Designing a minibinder against a bacterial acetyltransferase

The target is [ribosomal protein bS18]-alanine N-acetyltransferase from Alphaproteobacteria.

Target sequence: MASAHAQAFDTPWDETDFEDLLEGIGVFGFLVRAEDPAGVLICRTMAGEAEILTVGVAPWARRQGIGQALMTAAIGVAREAGAQAMFLEVDVANDGALALYERLGFARAGLRRAYYDRGANGRADALVMRLDLTSGPD

Starting binder sequence: RNRYRELFSEGAYILIFPIPTDGRRYEVELRQVSEDVLMAYAERLDDERVRRLLKGAARALGFELRFAQ

Backbone model:
């Protein structure tokens, strides 16, 4: 399962990697581009659920609200597609991403221990987060 | 305020590959053409379901979406 940590643009852009992800059923993507790619998001909607497969902002483009824009757009598509919830997985140590997701209304829904294998940095846990997409009366 | 207006006013673009459940692949460019409007540019985007998905994205960002034909 792809994770939603902010690493898509820590390496050079590779259209082939995105094309492989975009071949999946129910998959859609957003790319924010100035002169160069600044941010990317790939999401899948299936069986009434949505899952963020990847989201990332280039280091040079951070702090401009691109991550929030990408997530907001994906939430809009998922709602329109009839998804009832959106899920993502994020490194528990990624405070910036956690803050963004909580600001968007994601709540902590689970933990996957030792999910990310980082070699010399050991294993990192993945936090599963869930956003309710049904506009209930609160 | 809709902070996304500042993000897109400098020529930022959204390139979309919405893949509907029928397996078709669409490439759509979204460009801000006024303070509150995004314009969608695409070849052969006549699938009303995909158009509604794109409107959902634009609405969430605080824009009205229109389609260039």
């Amino acid at each position: 399962m792809a994770s939603a940590h902010a690493q898509a643009f820590d390496t050079p852009w590779d259209e082939t990697d995105f094309e492989d992800l975009l071949e999946g059923i129910g998959v859609f993507g957003f790319l924010v581009r100035a002169e160069d790619p600044a941010g990317v998001l790939i999401c899948r909607t299936m069986a009434g659920e949505a899952e963020i497969l990847t989201v990332g902002v280039a280091p040079w483009a951070r702090r401009q609200g691109i991550g929030q824009a990408l997530m907001t757009a994906a939430i809009g598509v998922a709602r329109e597609a009839g998804a009832q919830a959106m899920f993502l997985e994020v490194d528990v140590a990624n405070d910036g991403a956690l803050a963004l997701y909580e600001r968007l209304g994601f709540a902590r829904a689970g933990l996957r221990r030792a999910y990310y294998d980082r070699g010399a940095n050991g294993r990192a846990d993945a936090l599963v987060m869930r956003l309710d997409l049904t506009s209930g009366p609160d | 305020r809709n902070r996304y207006r500042e993000l897109f006013s400098e020529g930022a673009y959204i390139l979309i590959f919405p893949i509907p459940t029928d397996g078709r692949r669409y490439e759509v460019e979204l460009r801000q053409v006024s303070e509150d409007v995004l314009m969608a540019y695409a070849e052969r985007l006549d699938d009303e379901r995909v158009r509604r998905l794109l409107k959902g994205a634009a609405r969430a960002l605080g824009f009205e979406l229109r389609f260039a034909q």

All structures and binding outcomes here are computed predictions, not experimental measurements.

1. Q: What follows from Ile16→Val + Glu27→Arg + Gly56→Ala, in the binder's first strand, second strand and second helix respectively? A: Together they are expected to enhance affinity, and all are kept. Ala56 rests against target Glu80, which glycine only grazed. However, Val16 gives up packing on target Phe30, binder Tyr4 loses some packing, and Arg27 has no steady partner, so the source of the gain is unclear.

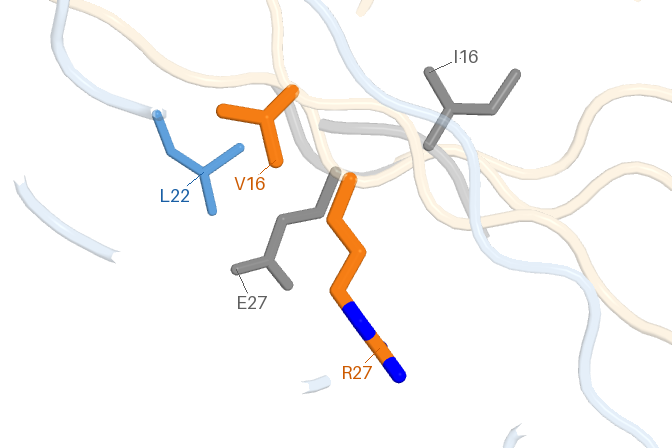
Ile16→Val + Glu27→Arg with target Leu22; old side chains are gray, new ones orange and target residues blue. Each close-up shows one of several predicted models, with close polar atoms joined by dashes; the text follows the consensus of the predictions, so the two can differ.

2. Q: How does the binder respond to Ala12→Gly + Phe17→Asp + Ala57→Ile, spanning a loop, the first strand and the second helix? A: The variant is predicted to be strongly deleterious and is dropped. It cannot be placed reliably on the target. Isoleucine may crowd target Phe30, where Ala57 sat, or aspartate may suit the hydrophobic strand poorly.

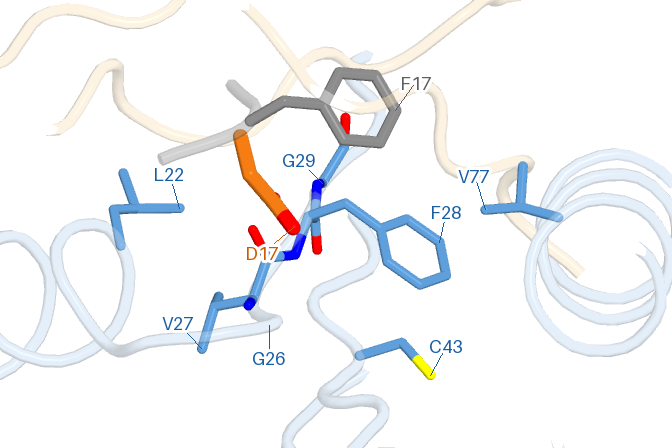
Phe17→Asp overlaid on the earlier pose, with target residues including Leu22, Val27 and Phe28.

3. Q: What about Phe17→Ile alone? A: Expected affinity is about the same, so Phe17 stays. Isoleucine trades glancing contact with target Val27 and Phe28 for packing against target Leu22, and binder Tyr13 and Leu15 also gain contacts. More contact does not necessarily make a better design.

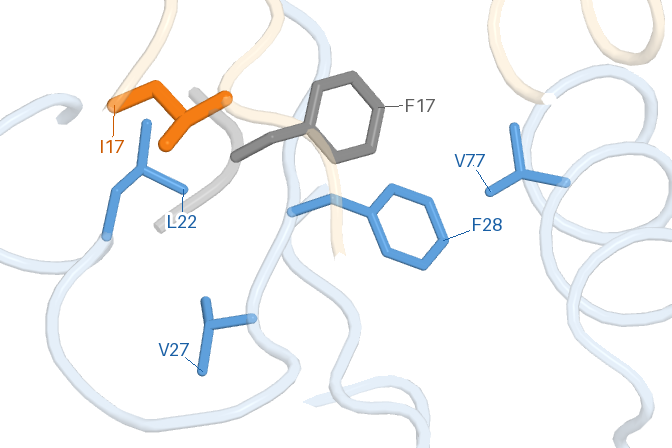
Phe17→Ile with target Leu22, Val27, Phe28 and Val77.

4. Q: What does Tyr4→Trp + Glu10→Leu do, in the first helix and the following loop? A: The pair is predicted to be neutral and is not kept. Tryptophan lies against target Ala69 as tyrosine did, while neither residue at binder position 10 steadily touches the target.

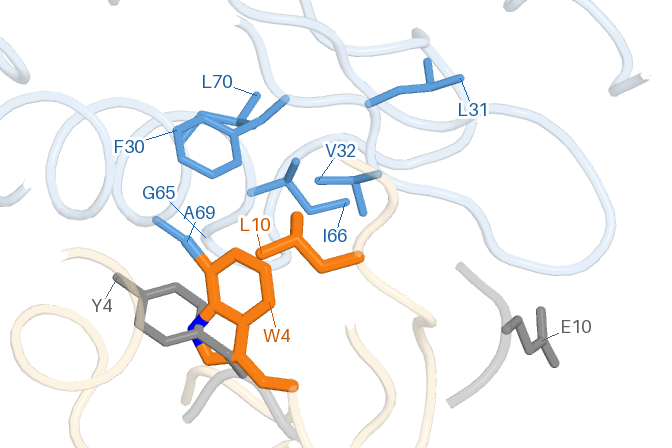
Tyr4→Trp + Glu10→Leu with target residues including Ile66 and Ala69.

5. Q: How does Ala12→Lys + Leu15→Phe, in the loop and first strand, fare? A: Little difference in affinity is expected, and neither change is retained. Phe15 packs against target Glu15 and Leu31 and forms a backbone hydrogen bond with the latter, whereas leucine only skimmed the target. Lys12, like alanine, remains peripheral. The added contacts bring no evident benefit.

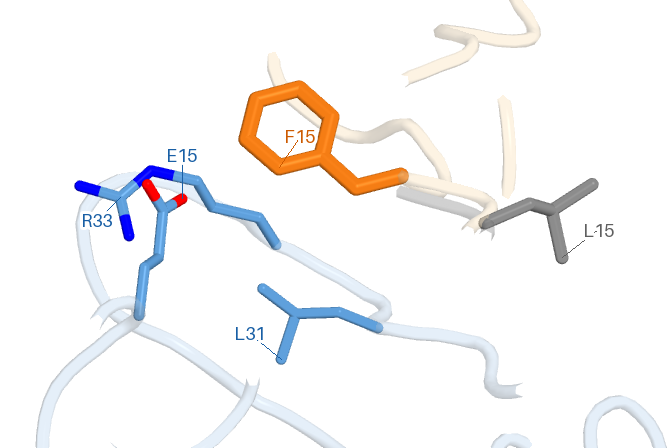
Leu15→Phe with target Glu15, Leu31 and Arg33.

6. Q: What happens with Arg3→Tyr + Tyr4→Glu + Ala60→Val, across both helices? A: This combination is expected to reduce affinity sharply and is discarded. No dependable bound arrangement emerges. Previously, Arg3 hydrogen-bonded to target Gln68, while Tyr4 and Ala60 met target Ala69 and Thr72 respectively. A lost bond, a charge beside a nonpolar patch or crowding could each contribute.

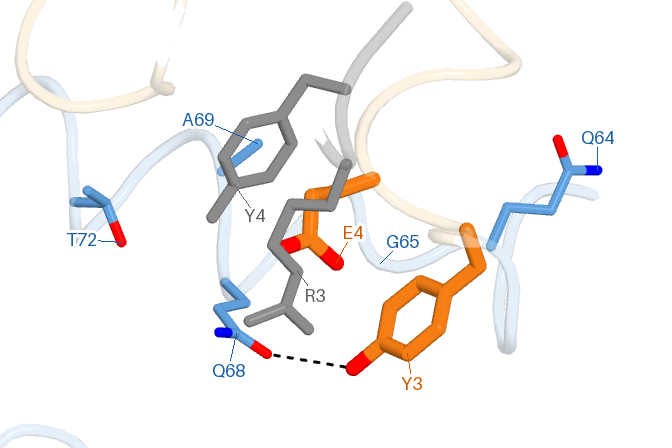
Arg3→Tyr + Tyr4→Glu with target residues including Gln68, Ala69 and Thr72.

7. Q: Where does Glu10→Asp + Leu61→Asn, in the loop and second helix, lead? A: It is predicted to be strongly deleterious, so both changes are left behind. Leu61 covered target Ala69, Thr72 and Ala73; asparagine loses the last of these, though it hydrogen-bonds to the backbone of target Ala69. Since binder position 10 still has no steady contact, the likelier cause is a polar amide replacing hydrophobic packing.

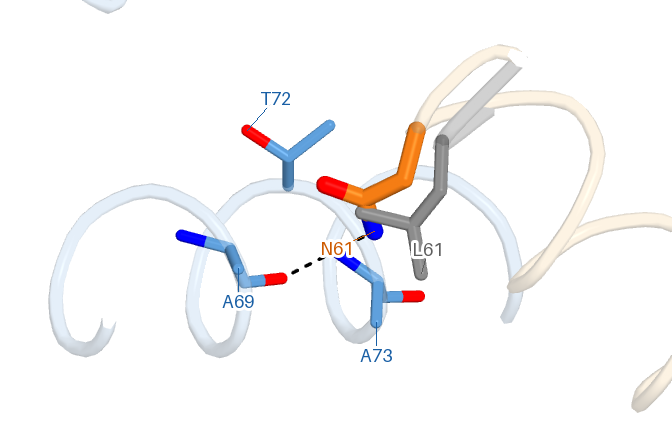
Leu61→Asn with target Ala69, Thr72 and Ala73.

8. Q: What is the effect of Tyr13→Phe + Ala57→Val, also in the loop and second helix? A: A large reduction in affinity is expected, and the variant is set aside. Phe13 settles against target Val32, which tyrosine only brushed, but Val57 loses alanine's packing on target Phe30, and binder Leu53 leaves target Ala81. The branched valine may keep the helix from seating closely.

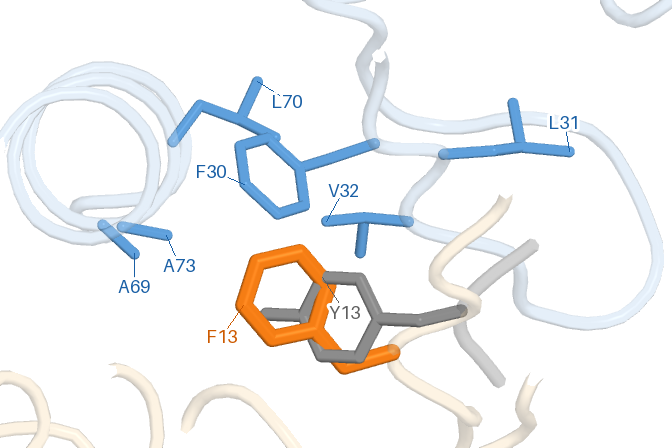
Tyr13→Phe with target residues including Phe30, Leu31 and Val32.

9. Q: How about Ala12→Arg + Pro20→Ala, in the loop and first strand? A: The pair is predicted to be beneficial and joins the best design so far. Arg12 only grazes target Arg33 and Ala34, and Ala20 loses proline's faint touch on target Ile25. Binder Tyr4 regains packing on target Thr72, but contacts at the changed positions do not explain the gain.

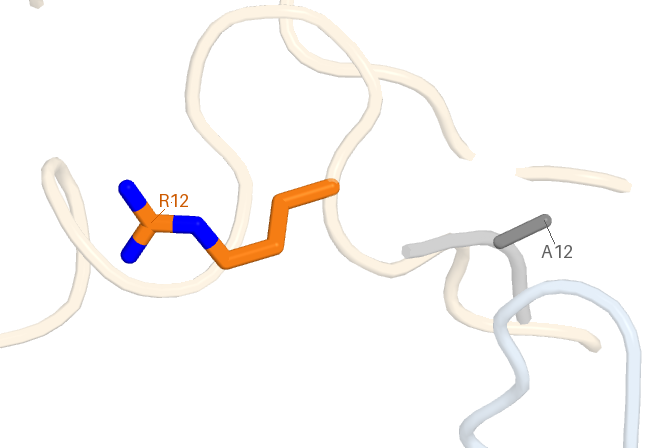
Ala12→Arg, with no target residue near enough to draw.

10. Q: What comes of Tyr4→Leu + Ala57→Tyr, one in each helix? A: The changes are expected to reduce affinity greatly and are rejected. The binder's placement becomes uncertain. Leucine cannot make Tyr4's hydrogen bonds to target Gln68 and Thr72, and a ring at binder position 57 may not fit against target Phe30.

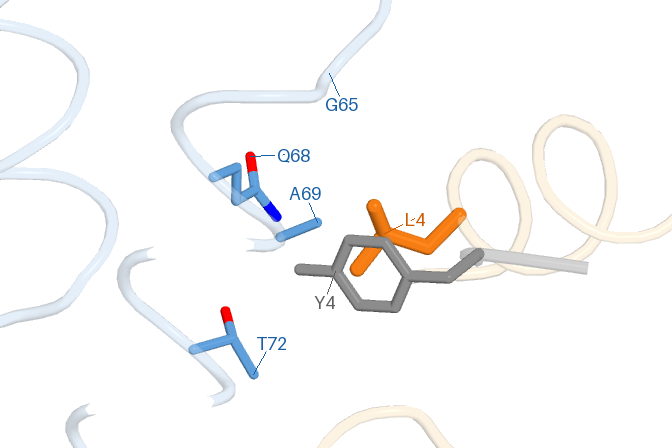
Tyr4→Leu overlaid on the earlier pose, with target Gly65, Gln68, Ala69 and Thr72.

11. Q: What does Ala56→Ile do by itself in the second helix? A: It is predicted to be highly deleterious, so Ala56 remains. Isoleucine reaches target Gly76 and Val77 as well as Glu80, but binder Arg52 and Leu53 lose their packing on target Glu80, and Leu53 also leaves target Ala81. The extra bulk probably wedges the two helices apart.

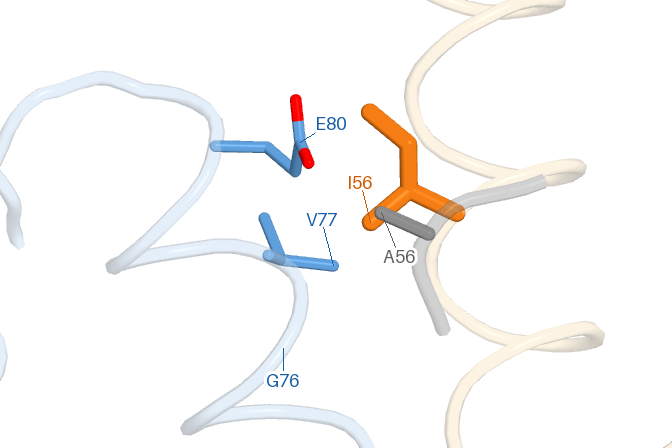
Ala56→Ile with target Gly76, Val77 and Glu80.

12. Q: And Pro18→Leu, in the first strand? A: This change is expected to enhance affinity and is carried forward. Proline had no steady contact, whereas leucine nestles against target Phe18 and Leu22 and makes a backbone hydrogen bond with target Gly29. Leucine supplies both a longer hydrophobic side chain and the backbone NH that proline lacks, which plausibly helps the binder strand pair with the target's.

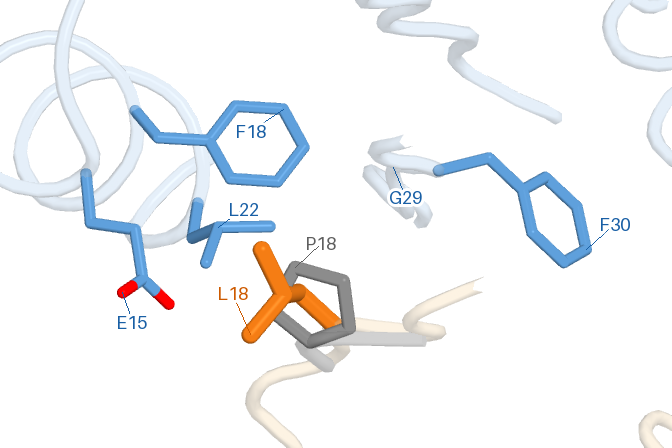
Pro18→Leu with target residues including Phe18, Leu22 and Gly29.

13. Q: How does Tyr4→Val + Arg27→Tyr, in the first helix and second strand, compare? A: It is predicted to be neutral, leaving the best design so far unchanged. Val4 still touches target Ala69 but lacks tyrosine's hydrogen bonds. Tyr27 removes both a salt bridge to target Glu15 and a like charge near target Arg33, effects that may offset each other.

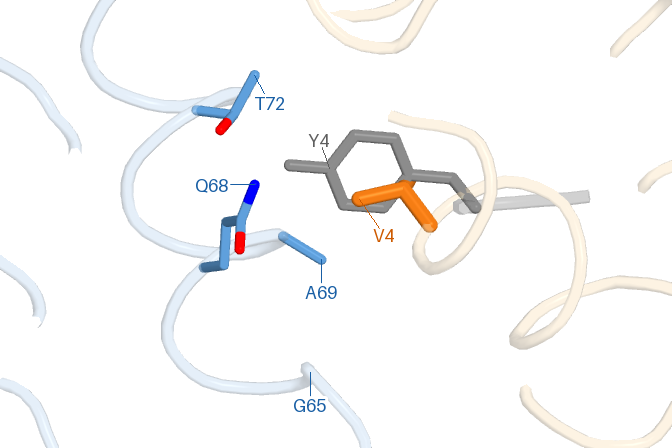
Tyr4→Val with target Gly65, Gln68, Ala69 and Thr72.

14. Q: What results from Arg25→Lys + Glu29→Gln in the second strand? A: Affinity is expected to hold roughly steady, and the pair is not adopted. Salt bridges from Arg25 to target Glu19 and from Glu29 to target Arg33 both disappear. They seem to contribute little, perhaps because water competes for these charges.

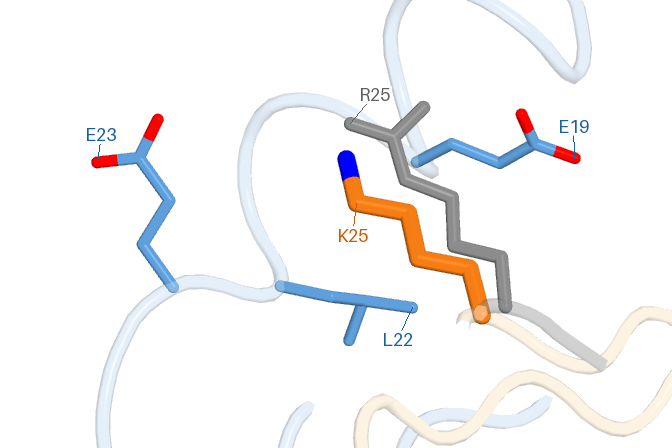
Arg25→Lys with target Glu19, Leu22 and Glu23.

15. Q: What of Arg31→Tyr + Ala56→Ser, in the second strand and second helix? A: The predicted effect is neutral, and neither is kept. Tyr31 removes a positive charge near target Arg33. Ser56 preserves packing on target Glu80 and hydrogen-bonds to the backbone of target Gly76. Set beside isoleucine, this suggests that small size matters more here than polarity.

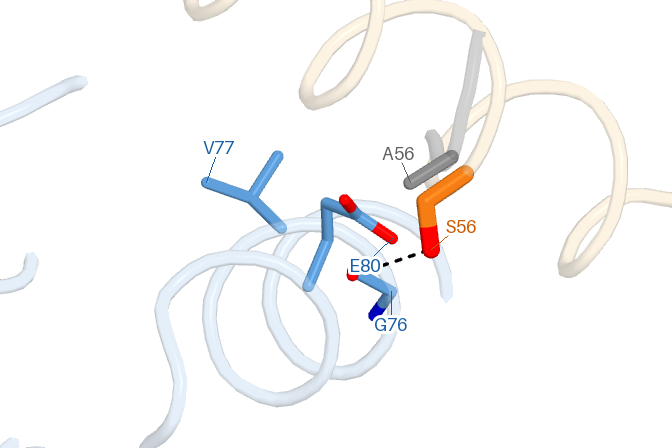
Ala56→Ser with target Gly76, Val77 and Glu80.

16. Q: How does Tyr4→Leu fare on its own? A: It is predicted to be neutral, so Tyr4 stays. Leucine lies against target Gln68, Ala69 and Thr72 without tyrosine's hydrogen bonds, which therefore look dispensable. This points to Ala57→Tyr as the trouble in variant 10, although that design still carried Pro18.

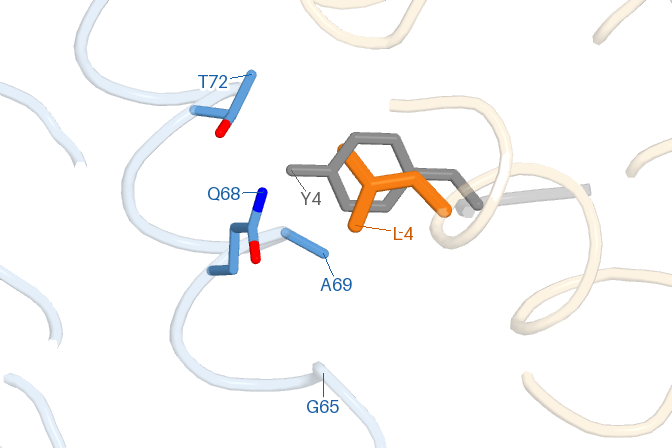
Tyr4→Leu with target Gly65, Gln68, Ala69 and Thr72.

17. Q: What happens with Tyr13→Lys + Ile14→Trp + Phe17→Val, along the loop and first strand? A: The trio is expected to reduce affinity and is dropped. Lys13 gives up tyrosine's broad packing, including on target Val32, Trp60 and Ile66, while Trp14 finds a hydrophobic patch around target Phe30. Backbone bonds to target Arg33, Leu31 and Gly29, previously made by binder positions 14, 16 and 18, now form at 13, 15 and 17. The strand appears to slip by one residue, and its new packing may not repay what is lost.

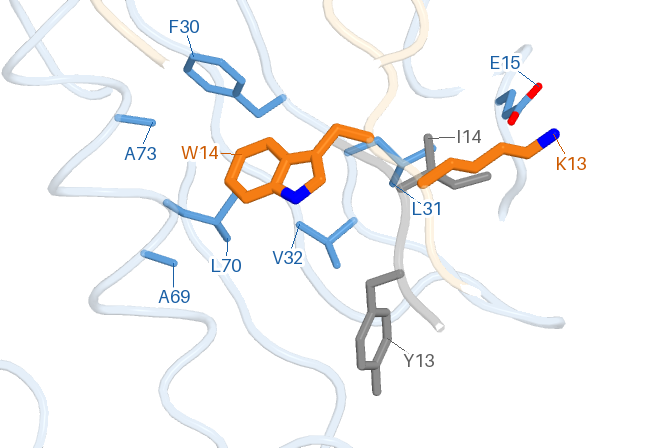
Tyr13→Lys + Ile14→Trp with target residues including Phe30, Val32 and Ala69.

The best design overall is variant 12, carrying Ala12→Arg + Ile16→Val + Pro18→Leu + Pro20→Ala + Glu27→Arg + Gly56→Ala. These changes are expected to enhance affinity greatly over the start, and the interface is modelled with confidence.

Final binder sequence: RNRYRELFSEGRYILVFLIATDGRRYRVELRQVSEDVLMAYAERLDDERVRRLLKAAARALGFELRFAQ

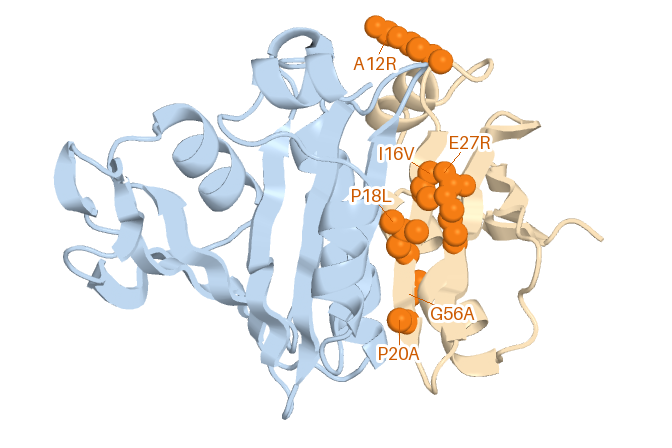
The final complex, with the target pale blue, the binder pale orange and side chains that differ from the start as orange spheres.

The predictions favor a binder strand whose positions 14, 16 and 18 pair through the backbone with target Arg33, Leu31 and Gly29. Leucine at binder position 18, against target Phe18 and Leu22, is the only change with a benefit shown in isolation. Hydrophobic side chains suit binder positions 15 and 17, and the aromatic Tyr13 covers a broad patch, though its contribution is never separated.

On the binder's second helix, they favor leucines at 53 and 61 against the target helix spanning Ala69 to Ala81, with small residues at 56, 57 and 60. Avoid bulk at 56, and probably also bulk at 57 or 60 and a polar residue at 61, although those are tested only in combinations. Binder position 4 accepts varied aromatic or aliphatic side chains against target Ala69, and the second strand's salt bridges appear to matter less than strand pairing and close hydrophobic fit.